Engineer: The target is an HTH LytTR-type domain-containing protein from Eubacteriales.

Target sequence: MRVEVHIDPDCREPRVTITAPVLTDEIRDLAARLEGGGGLTGWRGETAVPLREEAILRCFAQDKGVKAQTAEGVYDLRERLYELEARLDRHTFVRISHSEIVNLRKVTALDLSLTGTIKMTLAEGVVCYVSRRYVKKIKEALEL

Starting binder: DEIEIIIEIFSLFLRRTRNNHDANRRALLLLNQFLEKATRIRLEFRPDRIIIEIELRDGDEVTATVEQ

Predicted complex (target, then binder):
Amino acid sequence: MRVEVHIDPDCREPRVTITAPVLTDEIRDLAARLEGGGGLTGWRGETAVPLREEAILRCFAQDKGVKAQTAEGVYDLRERLYELEARLDRHTFVRISHSEIVNLRKVTALDLSLTGTIKMTLAEGVVCYVSRRYVKKIKEALEL
Amino acid sequence: DEIEIIIEIFSLFLRRTRNNHDANRRALLLLNQFLEKATRIRLEFRPDRIIIEIELRDGDEVTATVEQ
């Protein structure tokens, strides 16, 4: 696949054009990712709410279920954390404990006590604590 | 050991602001300078800057700001 990037100072928003002789599954998947695919469905009772990945602060286990937290509130998810970890963008979402996945783009502060506490503060003041067993996963996600 | 891993994480978060290699280098040098005396290290990401706060064993505090 040949990629050309053209910079136009008068352009108001980025545009992607895919030109190919045949529509393959690989091209279809690429186009879907570029259009903002990869969202989740959040639930409040019987109401389904589409959640964009970039709006999610964290996914976490609570009350024998899994939830997604956004600036607009907390929603129930019907996936388990391990399914979300495999599904969500691995460069952006990282598992920080057995019960939490954090969106690294939403981290506003890192706090380290030399007695051992690792705290992440997210947008909206959401606080998460990193399990030491998961530090390697965070490092790998950041090295991308 | 654990502290070294955490400093690596701070380094990688600083790299996320990769448009200012000089500022990132200075932030890491500051962190390394105070490691033996520090009791708490905080890295705060703001839209236009990174704030680094280091609390020392004697209660003093060091604050630095890195523009992005």
């Amino acid at each position: 696949m040949r990629v050309e990037v053209h910079i136009d100072p008068d352009c108001r928003e980025p545009r992607v054009t895919i030109t190919a002789p045949v529509l393959t599954d690989e091209i279809r998947d690429l186009a879907a990712r570029l259009e903002g695919g990869g969202g989740l469905t959040g639930w409040r009772g019987e109401t389904a709410v589409p959640l964009r990945e970039e709006a999610i602060l964290r996914c976490f286990a609570q009350d024998k279920g899994v939830k997604a937290q956004t600036a607009e509130g907390v929603y129930d998810l019907r996936e388990r954390l391990y399914e979300l970890e495999a599904r969500l963008d691995r460069h952006t979402f990282v598992r920080i404990s057995h019960s939490e996945i954090v969106n690294l783009r939403k981290v506003t502060a890192l706090d380290l006590s030399l007695t051992g506490t690792i705290k992440m503060t997210l947008a909206e003041g959401v606080v998460c604590y990193v399990s030491r067993r998961y530090v390697k996963k965070i490092k790998e996600a950041l090295e991308l | 050991d654990e502290i070294e891993i955490i400093i690596e994480i701070f380094s990688l978060f600083l790299r996320r602001t990769r448009n200012n290699h000089d500022a990132n280098r200075r932030a890491l040098l500051l962190l390394n300078q105070f490691l033996e005396k520090a009791t708490r290290i905080r890295l705060e990401f703001r839209p236009d800057r990174i704030i680094i706060e280091i609390e020392l064993r004697d209660g003093d505090e060091v604050t630095a700001t890195v523009e992005q």

Analyst: All the structures, and every verdict on whether a mutation strengthens, weakens or preserves binding, are computed rather than measured.

Engineer: The first candidate is Glu2→Lys, in the binder's first helix, where the glutamate forms a salt bridge with target Arg132. What happens?

Analyst: It is predicted to be neutral, so the starting design remains the running best. Lys2 has no lasting target contact, which suggests the salt bridge is dispensable.

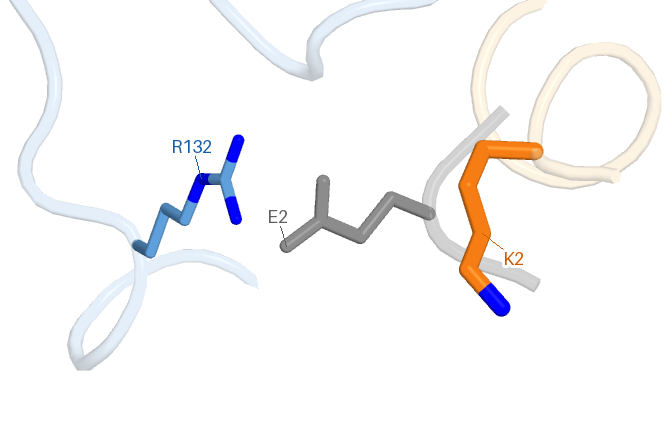
Glu2→Lys beside target Arg132, with the old side chain in gray, the new one in orange and the target in blue. Throughout, dashed lines are the polar contacts of just the one model drawn; the text follows the consensus of the predictions, so the two can differ.

Engineer: What about Ala38→Lys, in a binder loop that grazes target Leu114?

Analyst: It comes out behind in the prediction and is dropped. Lysine also only grazes Leu114, so the contacts don't explain the loss.

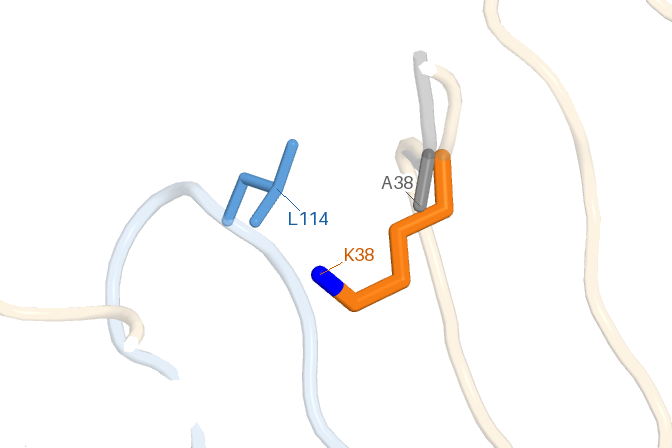
Ala38→Lys near target Leu114.

Engineer: Next is Arg16→Phe + Leu43→Pro + Glu44→Leu + Phe45→Trp. Arg16, in the first helix, rests against target Leu142. On the binder's first strand, Leu43 and Phe45 form backbone hydrogen bonds with target Leu110 and Thr108 respectively. Phe45 also packs against both, and Glu44 against target Ala109.

Analyst: Predicted binding is far weaker, and no reliable bound arrangement emerges. Proline lacks the amide hydrogen used in strand pairing, a plausible cause, but the four mutations can't be separated.

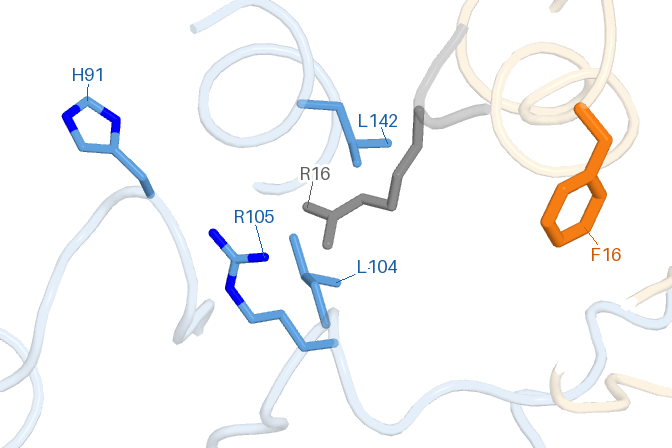
Arg16→Phe, overlaid on the earlier design's pose, with target His91, Leu104, Arg105 and Leu142.

Engineer: And Phe10→Lys + Leu12→Ala + Arg16→Tyr + Ile41→Leu? From the first helix, Phe10 touches target Leu110 and Leu112, Leu12 touches target Lys139, Leu142 and Glu143, and Arg16 also meets Leu142. On the strand, Ile41 pairs with the backbone of target Leu112.

Analyst: This is computed to be strongly unfavorable. Lys10 keeps only Leu112, Ala12 meets target Leu142 and Leu144, and Tyr16 meets target His91 and Leu142. Leu41 preserves the pairing, but binder Phe45 loses Leu110. A charge among leucines and thinner hydrophobic packing may both contribute.

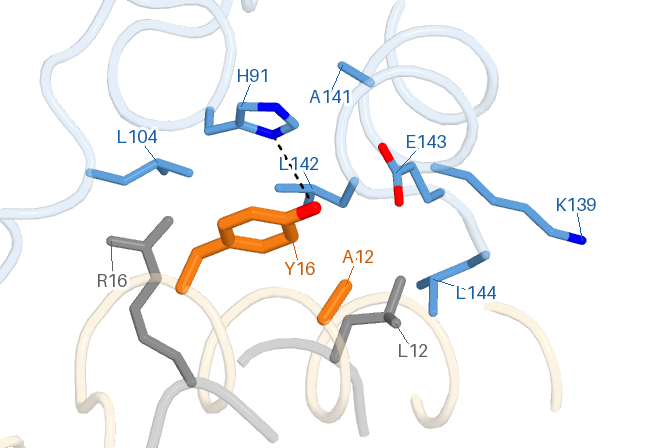
Arg16→Tyr and Leu12→Ala among target residues including His91, Lys139, Leu142 and Leu144.

Engineer: How does Leu35→Pro fare? This leucine, in the binder's second helix, just brushes target Leu114.

Analyst: Predicted binding is about the same, and the mutation isn't kept. Pro35 makes no persistent target contact, while binder Ile9 loses target Val135 and binder Phe45 loses target Leu110. Proline often disrupts helices, but seems tolerated here.

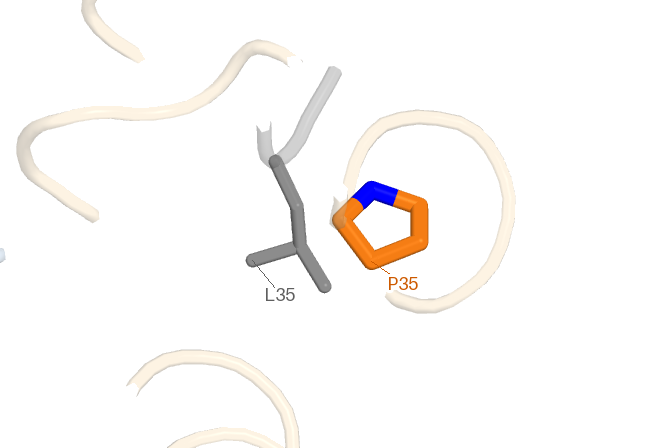
Leu35→Pro, with no target residue close enough to draw.

Engineer: In the same helix, Ala27 has no regular contact with the target. What does Ala27→Val do?

Analyst: It comes out ahead in the prediction and becomes the running best. Val27 doesn't engage the target either. Elsewhere, like charges draw closer, binder Glu8 to target Glu143 and binder Arg40 to target Lys119, which doesn't explain a gain. Better packing within the binder is one guess.

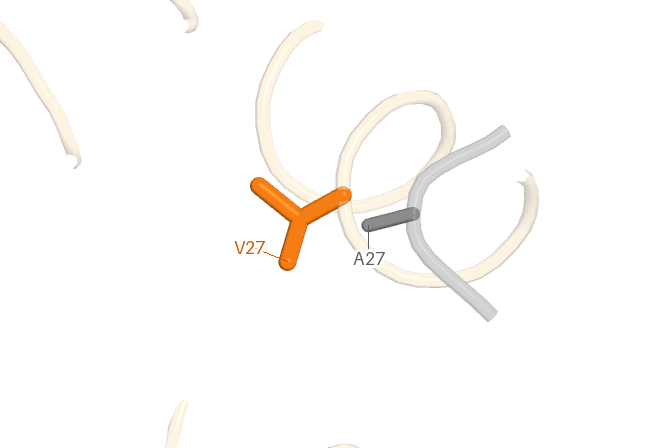
Ala27→Val, with no target residue within drawing range.

Engineer: What about Ile41→His, where the binder's strand pairs with target Leu112?

Analyst: The prediction is neutral, so isoleucine stays. His41 retains the backbone hydrogen bond, and binder Ile6 gains contact with target Leu114. A main-chain interaction can plausibly accommodate different side chains.

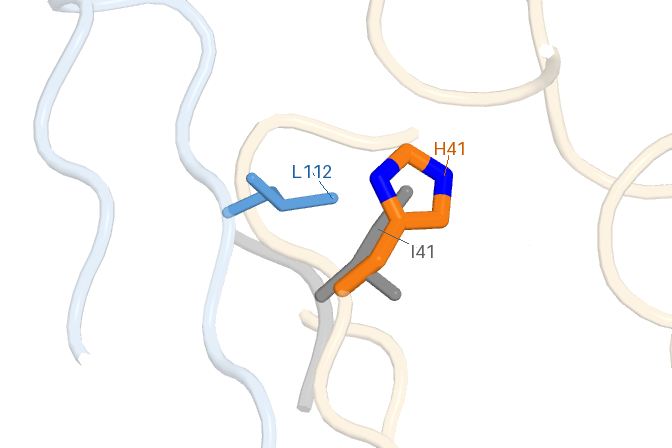
Ile41→His opposite target Leu112.

Engineer: And Phe10→Leu? The ring lies against target Leu110 and Leu112.

Analyst: This candidate is predicted to bind more tightly, and Leu10 joins Val27 in the running best. Leucine touches only Leu112, so added contact isn't the reason. A smaller side chain that is still hydrophobic may let the helix settle more comfortably.

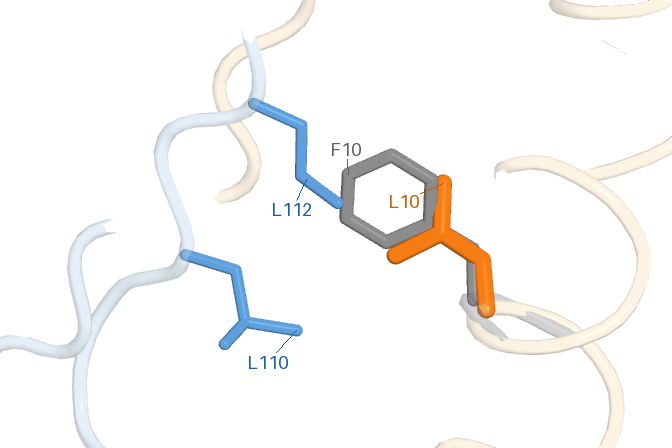
Phe10→Leu with target Leu110 and Leu112.

Engineer: Thr17, in the first helix, sits against target Leu104. What comes of Thr17→Ile?

Analyst: Predicted binding hardly changes, and threonine stays. Ile17 reaches target Leu104, Val107 and Leu110, and binder Phe13 trades Val107 for target Met120 and Ile138. However, binder Arg16 loses its hydrogen bonds to the backbone of target Ala141 and Leu144, so gains and losses may cancel.

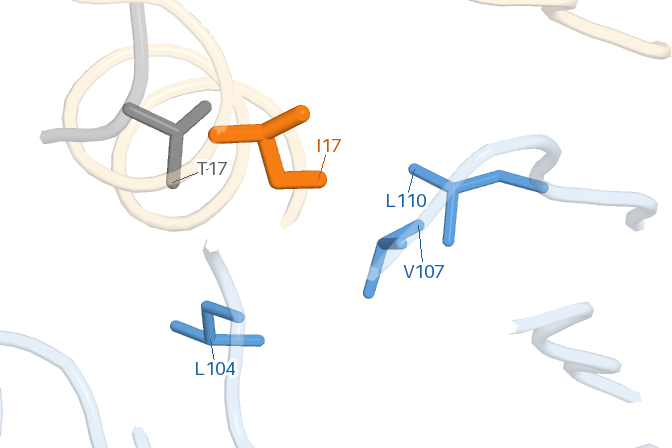
Thr17→Ile beside target Leu104, Val107 and Leu110.

Engineer: Now take Leu12→Ala + Arg16→Gln + Ala38→Met + Phe45→Val. Leu12 touches target Leu142 and Glu143, and Arg16 hydrogen-bonds to the backbone of target His91, Ala141, Leu142 and Leu144. Ala38 skims target Leu114, while Phe45 covers target Thr108, Ala109 and Leu110.

Analyst: It falls far behind in the prediction. Ala12 keeps only Leu142, Gln16 bonds only to His91 while touching target Leu104, and Met38 still skims Leu114. Val45 keeps its backbone bond to Thr108 but loses the packing, and binder Arg42 loses its salt bridge to target Asp111. Shortening several interface side chains probably costs too much, though no single mutation can be blamed.

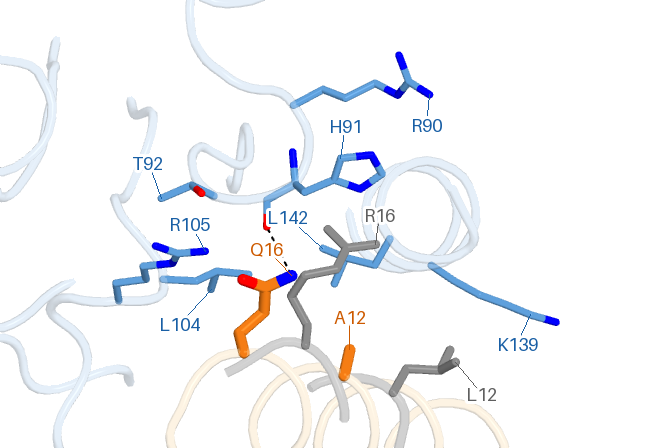
Arg16→Gln and Leu12→Ala with target residues including His91, Leu104, Lys139 and Leu142.

Engineer: What about Arg40→Ile? This strand arginine forms a salt bridge with target Asp111 and lies near the like charge of target Lys119.

Analyst: It is predicted to be deleterious. Ile40 only brushes target Leu112 and Ser113, and binder Leu10 loses Leu112. The cause could be the missing salt bridge or a hydrophobic group in polar surroundings.

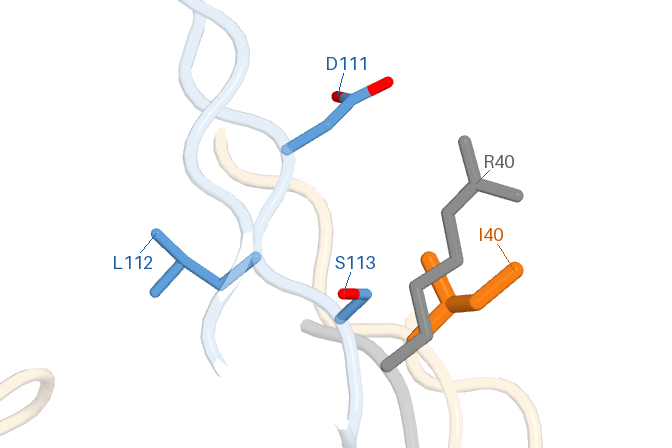
Arg40→Ile near target Asp111, Leu112 and Ser113.

Engineer: And Arg40→Glu, reversing the charge that pairs with target Asp111?

Analyst: That comes out level in the prediction, so arginine stays. Glu40 rests against target Ser113. The salt bridge and binder Leu10's contact with target Leu112 disappear here too, so isoleucine's penalty more likely reflects its nonpolar, branched side chain.

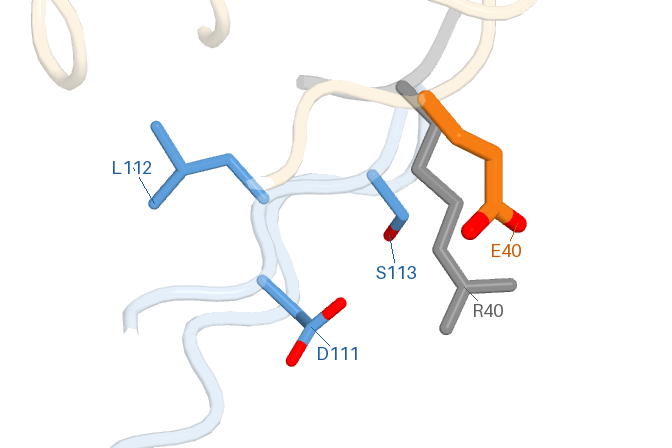
Arg40→Glu near target Asp111, Leu112 and Ser113.

Engineer: In the first helix, Glu8 packs against target Lys139 and forms a salt bridge with it, close to target Glu143. How does Glu8→Asn do?

Analyst: It is computed to be neutral and isn't adopted. Asn8 scarcely reaches Lys139. Losing the attraction may be offset by losing the repulsion from Glu143.

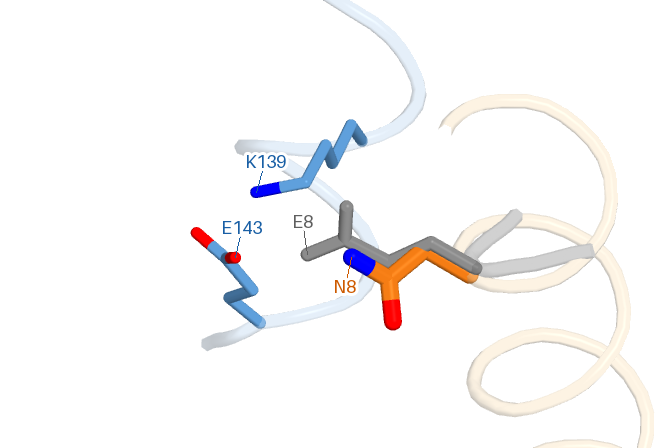
Glu8→Asn with target Lys139 and Glu143.

Engineer: Next is Leu43→Arg, where the binder's backbone bonds to target Leu110.

Analyst: The candidate is predicted to bind far more weakly, with no dependable placement on the target. The leucine probably faces a hydrophobic environment where a charge disturbs the fold or the interface, though there are no trustworthy new contacts to confirm that.

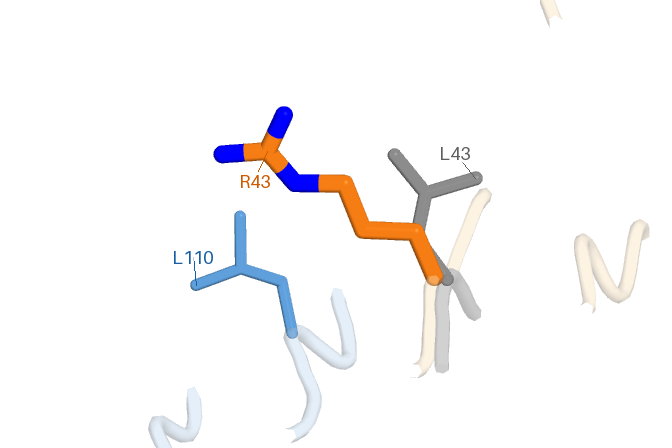
Leu43→Arg, overlaid on the earlier design's pose, beside target Leu110.

Engineer: What does Glu8→Gln do at the salt bridge with target Lys139?

Analyst: Predicted binding is essentially unchanged, as is the running best. Gln8 still lies against Lys139 without the charge pairing. As with asparagine, the charge here seems to offer little net benefit.

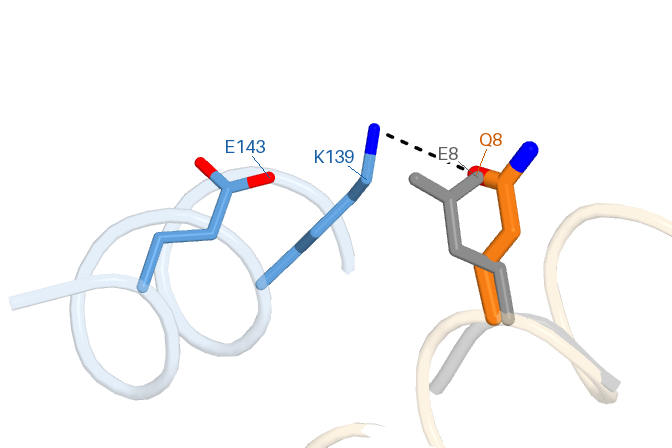
Glu8→Gln with target Lys139 and Glu143.

Engineer: And Ile3→Lys + Ile5→Glu + Glu8→Asp + Ile9→Leu, all in the first helix? Ile3 touches target Leu114, Ile5 has no stable target contact, Glu8 pairs with target Lys139, and Ile9 lightly brushes target Val135, Lys139 and Leu142.

Analyst: The set is predicted to be beneficial and becomes the running best. Lys3 keeps Leu114, Glu5 gains Val135, and both Leu9 and binder Leu12 now press against Lys139, which Asp8 hardly reaches. Closer packing along this target helix may outweigh the lost salt bridge, but no mutation can be credited alone.

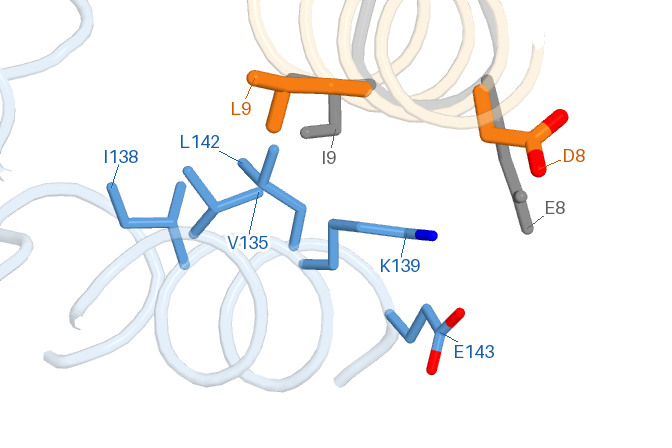
Ile9→Leu and Glu8→Asp facing target Val135, Ile138, Lys139, Leu142 and Glu143.

Engineer: Which design is best overall?

Analyst: The one carrying Ile3→Lys + Ile5→Glu + Glu8→Asp + Ile9→Leu + Phe10→Leu + Ala27→Val. Its predicted binding is far stronger than the starting design's, and its interface is modelled with confidence.

Final binder: DEKEEIIDLLSLFLRRTRNNHDANRRVLLLLNQFLEKATRIRLEFRPDRIIIEIELRDGDEVTATVEQ

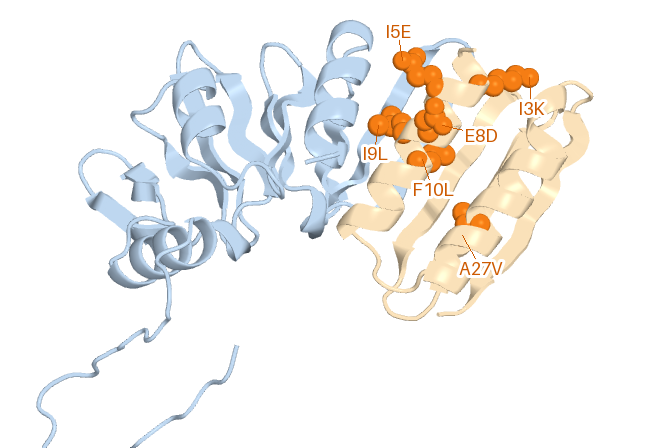
The final complex, with the target in pale blue, the binder in pale orange and side chains that differ from the start as orange spheres.

Engineer: So what does this target want from a binder?

Analyst: The predictions favor a paired strand beside a largely hydrophobic helix face. Binder Thr39, Ile41, Leu43 and Phe45 bond to the backbone of target Leu114, Leu112, Leu110 and Thr108. The favored strand keeps leucine at 43, an aromatic ring at 45, Arg42 against target Asp111, and a polar side chain of either charge at 40.

On the helix, leucine is preferred to phenylalanine at 10. Binder Leu9 and Leu12 lie against target Lys139, Phe13 covers target Leu104, Val107 and Leu110, and Arg16 reaches the target backbone around His91 and Leu142, although none of these four is tested alone. Valine is favored at binder position 27, away from the interface, while the salt bridges from positions 2 and 8 appear optional.

The predictions argue against arginine at binder position 43, isoleucine at 40 and lysine at 38. With less certainty, because these come in combinations, they also discourage proline at 43, a charge at 10, and shrinking positions 12, 16 and 45 together.